# A nanobody against a bacterial YdeI/OmpD-associated protein

The target is a bacterial protein of the bacteriocin-protection, YdeI or OmpD-associated family, or possibly one domain of it. The site spans helices, strands and loops, mixing aromatic and aliphatic side chains with lysines and arginines.

Target sequence: MRHNLDEARLLYVTNRDDWRNWLEQHYRSEREVWLVYYKKHTGKLRISYNDAVEEALCFGWIDSIVKSIDGDSYAQRFSVRNPKTAYSQANKERLKALIQQGKVVEEVLVTLGNLAEEQFEIPSDILEALKANAKAWENFQELSEPYIRVRIAFIAAARKRPAEFEKRLRYFIEMTEKNKRFGFGGIEKVWESPSPSSLVP

The binder is a 117-residue nanobody, numbered sequentially along its chain and not by an antibody scheme.

Starting sequence: QVQLQESGGGLVEAGGSLRLSCLGSGLISSVIQMGWFRQAPGKEREFVASIEWIDEDTNYADSVKGRFTISRDNAKNTVYLQMSSLKPEDTAVYYCAGMNSGFEEVWGQGTQVTVSS

The predicted pose of the binder on its target:
């Protein structure tokens, strides 16, 4: 079975420093590793998923699939990024913060260009649609820049699918008009929290 | 690209139970949350329940706490919503939603749940 992990390199870490230490020693020589997550009922400590993703990004690694090990545990695959794949806006936001903390290794830094100085422009059609709803526009101006960038990037990503683009834009405007952050809580909270917030209650 | 498909909707009497399933297809390797939303006719889509994929934390809307349970099966890429003590007010189209590590969301097409009095 392709889901058999017997030959895979498994790594159990309980905090981001131990994970970072492994990455420092192996990120050039290894292509992947599987982080062990014991299920919550076991009571065993786990590195938070967000911490694991942030440390991996510092070394040019990224998360991917999850596979079951047994009834008590599963493993999250981390592997070398494909350098031809663009960073998601969310990962750009993570990287900006990690650069400020001095955590991104030099080899990765040189591939990022001037990410911290990158200009973000709201496409004019999205901006006009926001302004056309006065309450949404008022509430929009109170949103954090990282949240705005991530949500606008999500809408723009559907540009080749016009019906989907319009649906994403309309829903964003509706939620913003009601001063609600849809899409699994506040994204800025993710950067300040070990795990993503739940969806807007 | 992730796609979500709901199943398990239908007609049920008040006080009854129903289990919804949401099957993910495509590459859902970076999904960080899955959840359920519902929309009654003429109403806004509202949150019902969510589960964090890796950290396993669950959240529920106040209107469903104690009656609904969200769960997942990572091996099957499936999220479940076990609904009990159903009320006519639970009548809605139920949508599965997922969010990846890039905070990009995907929606299913919905499944109708009708609770008769």
């Amino acid at each position: 079975m392709r889901h058999n992990l017997d030959e895979a390199r498994l790594l159990y870490v309980t905090n981001r420093d131990d994970w970072r230490n492994w990455l420092e020693q192996h990120y050039r020589s290894e292509r992947e590793v599987w982080l062990v997550y014991y299920k919550k009922h076991t009571g065993k400590l786990r590195i938070s998923y967000n911490d694991a993703v942030e440390e991996a990004l510092c070394f040019g690694w990224i998360d991917s699939i999850v596979k079951s090990i047994d009834g008590d545990s599963y493993a999250q695959r981390f592997s070398v990024r494909n350098p031809k794949t663009a960073y998601s806006q969310a990962n750009k936001e993570r990287l900006k913060a990690l650069i400020q903390q001095g955590k991104v290794v030099e080899e990765v830094l040189v591939t990022l260009g001037n990410l911290a100085e990158e200009q973000f422009e709201i496409p004019s059609d999205i901006l006009e649609a926001l302004k056309a709803n006065a309450k949404a526009w008022e509430n929009f101006q109170e949103l954090s820049e990282p949240y705005i960038r991530v949500r606008i990037a999500f809408i723009a990503a559907a540009r080749k699918r016009p019906a989907e683009f319009e649906k994403r834009l309309r829903y964003f405007i509706e939620m913003t008009e009601k001063n609600k952050r849809f899409g699994f809580g506040g994204i800025e909270k993710v950067w300040e929290s070990p795990s993503p917030s739940s969806l807007v209650p | 690209q992730v796609q979500l498909q709901e199943s398990g909707g239908g007609l049920v009497e008040a006080g009854g139970s129903l289990r919804l399933s949401c099957l993910g297809s495509g590459l859902i390797s970076s999904v960080i949350q899955m959840g359920w939303f519902r929309q009654a006719p003429g109403k806004e889509r509202e949150f019902v329940a969510s589960i964090e994929w890796i950290d396993e934390d669950t959240n529920y809307a106040d209107s469903v706490k104690g009656r609904f349970t969200i769960s997942r099966d990572n091996a099957k890429n499936t999220v479940y919503l076990q609904m009990s003590s159903l009320k006519p007010e639970d009548t809605a189209v139920y949508y599965c939603a997922g969010m990846n590590s890039g905070f990009e969301e995907v929606w299913g097409q919905g499944t109708q749940v009708t609770v008769s009095s």

All structures and binding effects here are computed, and none is measured. Each trial alters the incumbent, the best design so far, and is compared with it.

## F to D at position 103

Binder F103, in CDR3, lies against target A90, V150, I187 and W191, and its backbone hydrogen-bonds to R151. As a variant of the incumbent, the aspartate form is predicted to be a much weaker binder. It has no reliable pose, but a small charged group is probably ill suited to such hydrophobic surroundings.

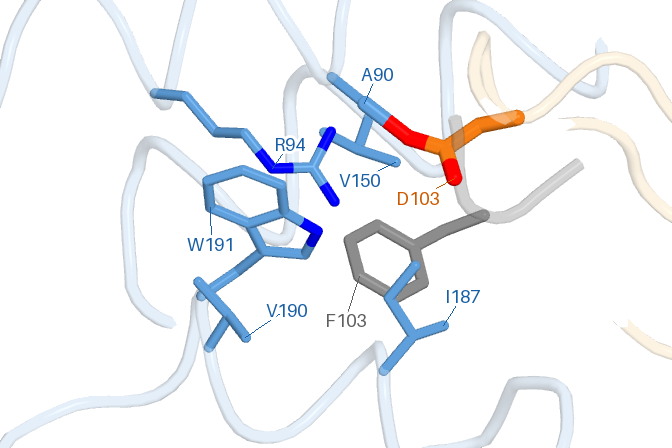
F to D at position 103 near target A90, V150, I187 and W191, with the old side chain gray, the new one orange and target residues blue. In every panel, a dashed line is a polar contact in that particular model; some don't hold up in repeat predictions, and the text doesn't count them.

## L to H at position 27, S to Y at 30, E to N at 56

Binder L27 and S30, in CDR1, have no lasting target contact. E56, in CDR2, rests on target K39 and K40 and hydrogen-bonds to the K40 backbone. With these changes, binding is expected to decrease sharply. The pose is uncertain. Removing an acid beside two lysines may hurt, but the three effects cannot be separated.

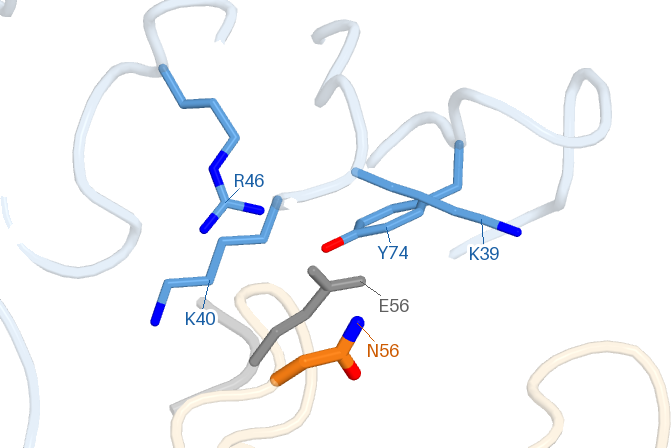
E to N at position 56, overlaid on the earlier pose, with target K39, K40, R46 and Y74.

## I to L at position 54, D to N at 55, S to L at 101

Binder I54 touches target Y37, Y49 and Y74, with backbone hydrogen bonds to R46 and Y74. D55 touches Y49 and bonds to R46 through its backbone, while the S101 backbone bonds to R94. Following these changes, the binder is predicted to hold the target less tightly.

L54 trades Y74 for V66 and loses both hydrogen bonds, and N55 only grazes the target. L101 adds packing on target Y49, V53 and R94, which perhaps cannot offset the loosened CDR2.

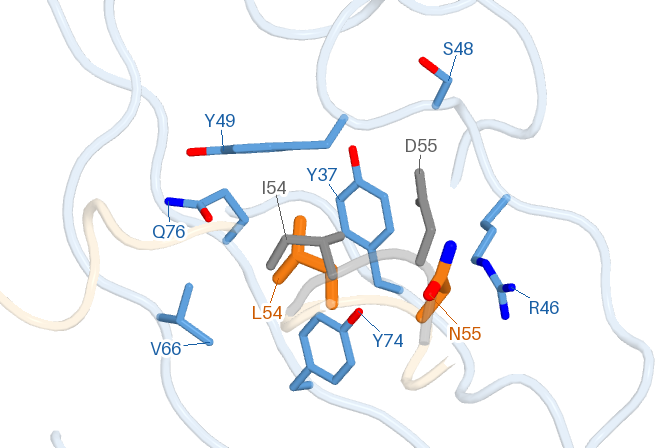
I to L at position 54 and D to N at 55, with target Y37, R46, Y49, V66 and Y74.

## W to I at position 53, I to V at 54, G to N at 102

Binder W53 merely brushes target Y74, I54 sits among the three tyrosines, and G102 skims S88, A90 and V150. With the changes installed, the binder is expected to prove superior, and it becomes the incumbent.

The I53 backbone hydrogen-bonds to target Y74, V54 keeps the isoleucine's contacts, and N102 packs and hydrogen-bonds with S88. The new bonds plausibly help, though no single change can be credited.

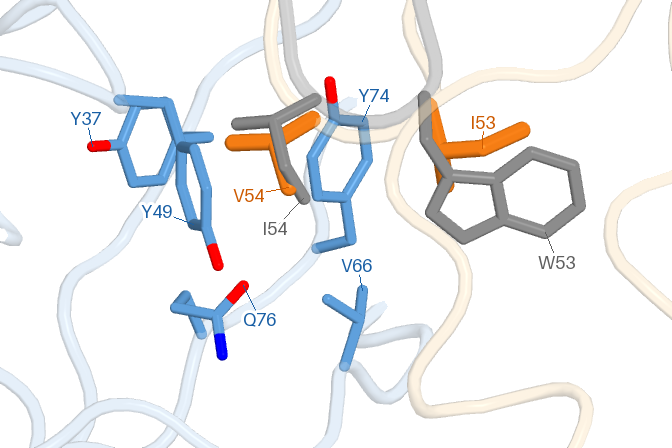
W to I at position 53 and I to V at 54, with target Y37, Y49, V66 and Y74.

## S to K at position 101, F to W at 103

Binder S101 touches target Y49 and bonds to R94, while F103 occupies its hydrophobic pocket. One would expect this variant to bind about as tightly as the incumbent, which stays.

K101 keeps the R94 bond and adds one to the target D63 backbone. W103 retains the phenylalanine's partners and also packs on R94. The pocket seems to accept a larger ring, although opposing effects could cancel.

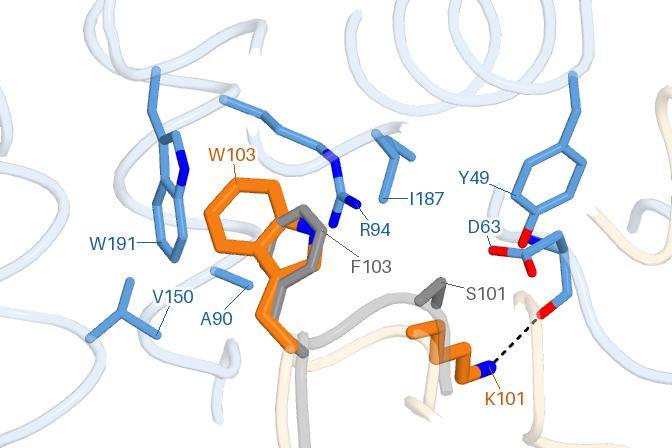
S to K at position 101 and F to W at 103, with target D63, R94, V150, I187 and W191.

## S to L at position 30

Binder S30 scarcely reaches target S64. Under this change, predicted affinity goes up, and the variant becomes the incumbent.

L30 has no steady target contact, so its own interactions do not explain the gain. Elsewhere, binder I32 meets target I187, D55 meets S48, and E44 forms a salt bridge with K180. The effect may be indirect, through the shape of CDR1.

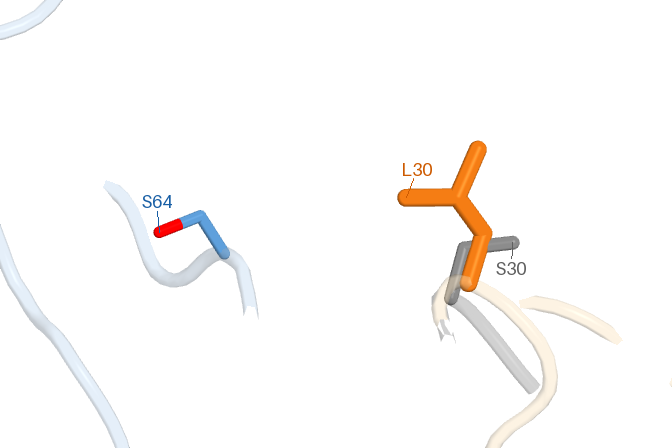
S to L at position 30, with target S64.

## I to P at position 32

Binder I32, in CDR1, lies against target Y49 and I187. The proline variant is modelled as a weaker binder than the incumbent.

P32 keeps Y49 but loses I187. Despite some new packing elsewhere, CDR2 gives up contacts with target S48, Y74 and G185. The shorter side chain probably leaves space beside I187 unfilled.

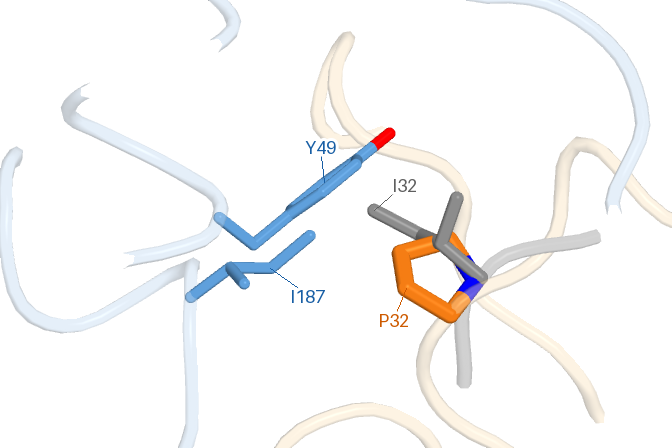
I to P at position 32, with target Y49 and I187.

## D to T at position 55, S to E at 101, E to M at 104

Binder D55 packs on target S48 and Y49 and hydrogen-bonds with R46 and the Y49 backbone. S101 bonds to R94, and E104 rests on F154. Once these changes are made, binding is expected to fall steeply. No dependable pose emerges, so the loss of the aspartate's bonds is only one possible cause.

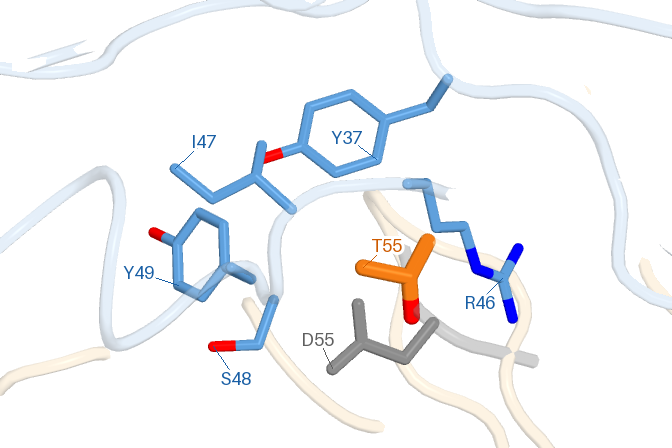
D to T at position 55, with target R46, S48 and Y49.

## S to V at position 50, D to Y at 55, A to W at 97

Binder S50 and A97 both touch target F184, and S50 also hydrogen-bonds to its backbone. D55 engages R46, S48 and Y49. Following the changes, the binder is predicted to bind less tightly.

V50 and W97 still touch F184, but valine has no hydroxyl and the bond disappears. Y55 leaves S48 and Y49 for K39 and K40, staying against R46. The added bulk apparently fails to repay the lost polar contacts.

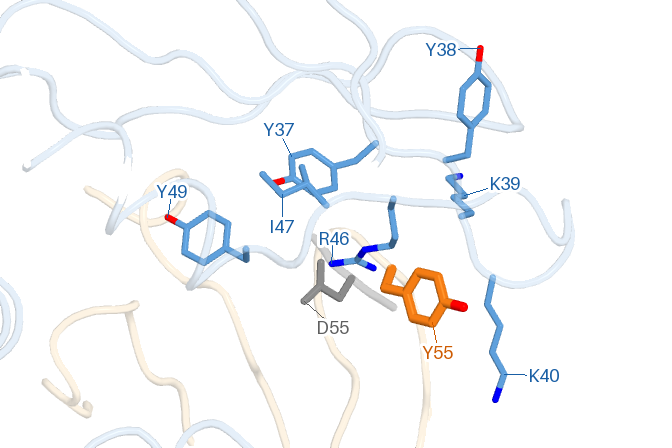
D to Y at position 55, with target K39, K40, R46 and Y49.

## F to D at position 103, in the current incumbent

Binder F103 now packs on target A90, R94, V150, I187, E188 and W191. With aspartate installed, the binder is expected to prove far inferior.

D103 makes only glancing contact with V150, R151 and I187. The pose shifts, and binder F47 and S50 lose their interactions with target F184, suggesting that the ring anchors the wider interface.

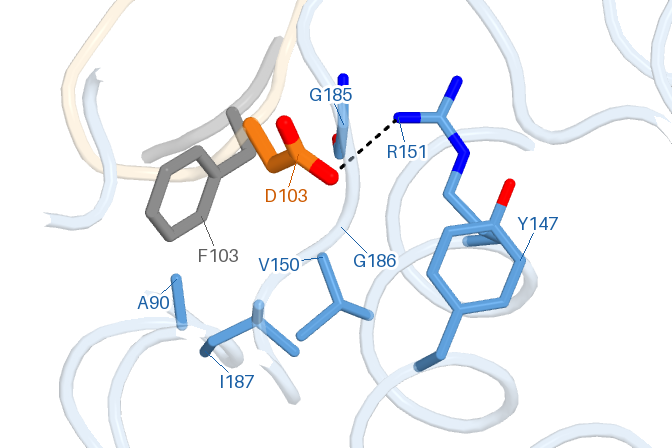
F to D at position 103, with target A90, V150, R151 and I187.

## S to R at position 50

Binder S50 packs and hydrogen-bonds with target F184. One would expect the arginine variant to bind more weakly than the incumbent.

R50 preserves both interactions, yet binder V54 and D55 lose hydrogen bonds to target Y74 and Y49, respectively, while E56 gains one to Y74. The long side chain may nudge CDR2 out of place.

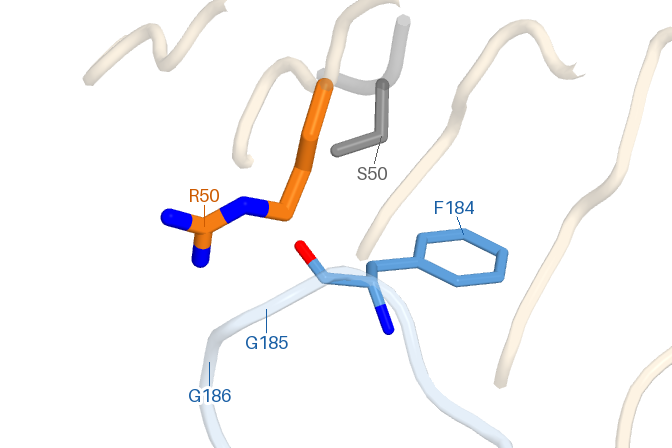
S to R at position 50, with target F184, G185 and G186.

## S to R at position 50, A to V at 97, S to E at 101

Binder S50 and A97 lie against target F184, and the S101 backbone bonds to R94. Under these changes, computed affinity goes down sharply.

All three contacts persist, but E101 brings negative charge close to target D63. Repulsion could explain why this fares worse than arginine alone, although V97 may contribute.

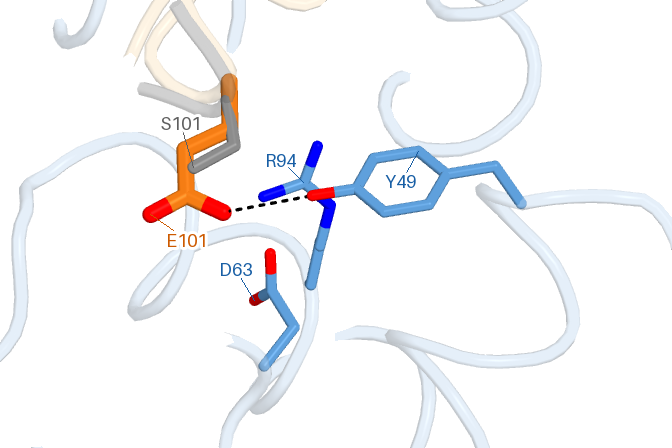
S to E at position 101, with target Y49, D63 and R94.

## I to P at position 32, A to K at 97

Binder I32 touches target Y49 and I187, and A97 touches F184. This variant is predicted to be a weaker binder than the incumbent.

P32 has no persistent contact. K97 still meets F184, but binder F47 loses its packing there and S50 its hydrogen bond. Lysine may crowd that patch, though proline alone already carries a predicted cost.

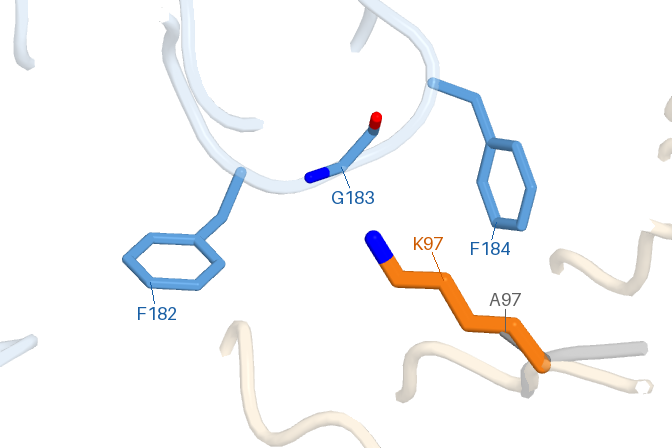
A to K at position 97, with target F182, G183 and F184.

## N to T at position 102, F to Y at 103

Binder N102 hydrogen-bonds to target S88, and F103 fills the pocket, its backbone bonded to R151. With both changes, binding is expected to decrease greatly.

T102 touches S88 without the hydrogen bond. Y103 stays in the pocket and bonds to R94, but loses the R151 bond. Either the shorter threonine or a hydroxyl in hydrophobic surroundings could be responsible.

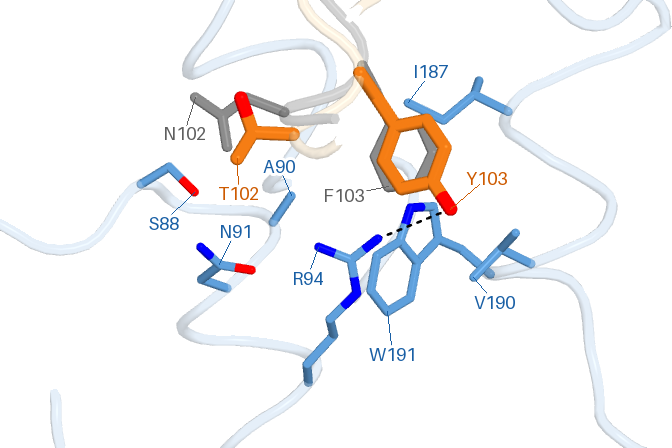
N to T at position 102 and F to Y at 103, with target S88, A90, R94, I187 and W191.

## I to P at position 32, E to I at 52

Binder I32 packs on target Y49 and I187, while E52, in CDR2, hardly touches G186 and I187. Following these changes, the binder is predicted to bind more tightly and becomes the incumbent.

P32 keeps only Y49, but I52 packs on Y49, G186 and I187. Binder Q33 also gains G186 and I187, although V54 loses its backbone bonds. Since proline alone fares worse, the gain points to I52, which probably suits this hydrophobic surface better than an acid does. It is untested without the proline.

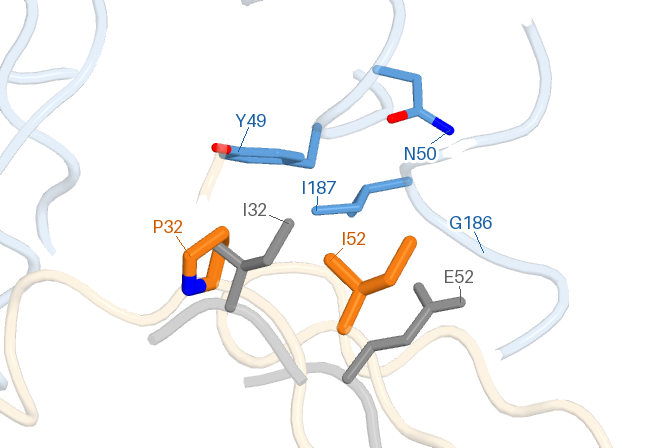
I to P at position 32 and E to I at 52, with target Y49, G186 and I187.

## The resulting design

The best design carries L30, P32, I52, I53, V54 and N102. It is predicted to bind far better than the start, with a confidently modelled interface in which L30 now touches target S64 and I65.

Final sequence: QVQLQESGGGLVEAGGSLRLSCLGSGLISLVPQMGWFRQAPGKEREFVASIIIVDEDTNYADSVKGRFTISRDNAKNTVYLQMSSLKPEDTAVYYCAGMNSNFEEVWGQGTQVTVSS

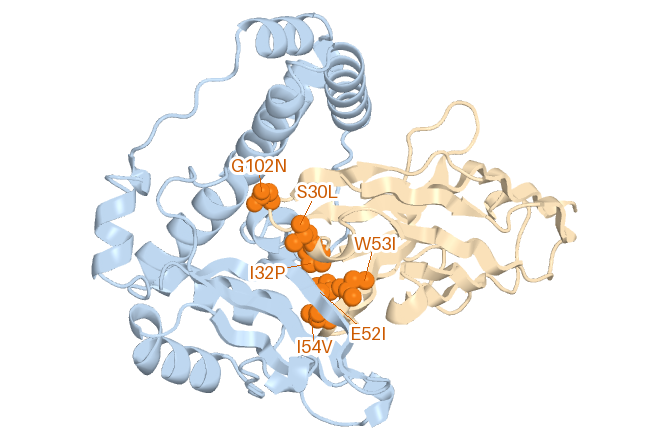
The final complex, with the target pale blue, the binder pale orange and side chains that differ from the start as orange spheres.

## What the target wants

The predictions favor a large aromatic residue at binder position 103, among target A90, V150, I187 and W191. Phenylalanine serves, and tryptophan appears tolerated. They also favor branched hydrophobic residues at binder position 52, against target Y49 and I187, and at 54, among the tyrosines, where valine or isoleucine fits. Leucine is preferred to serine at 30.

Binder Q33, F37, F47, S50, A97 and M99 surround target F184, and the better designs keep positions 50 and 97 small. They also retain polar partners: binder D55 for target Y49, E56 for K40, N102 for S88 and E105 for R151.

The predictions argue against aspartate at binder position 103, arginine at 50 and proline at 32 without I52. More tentatively, because these changes come in groups, they disfavor an acid at 101 near target D63, replacing binder D55, and pairing T102 with Y103.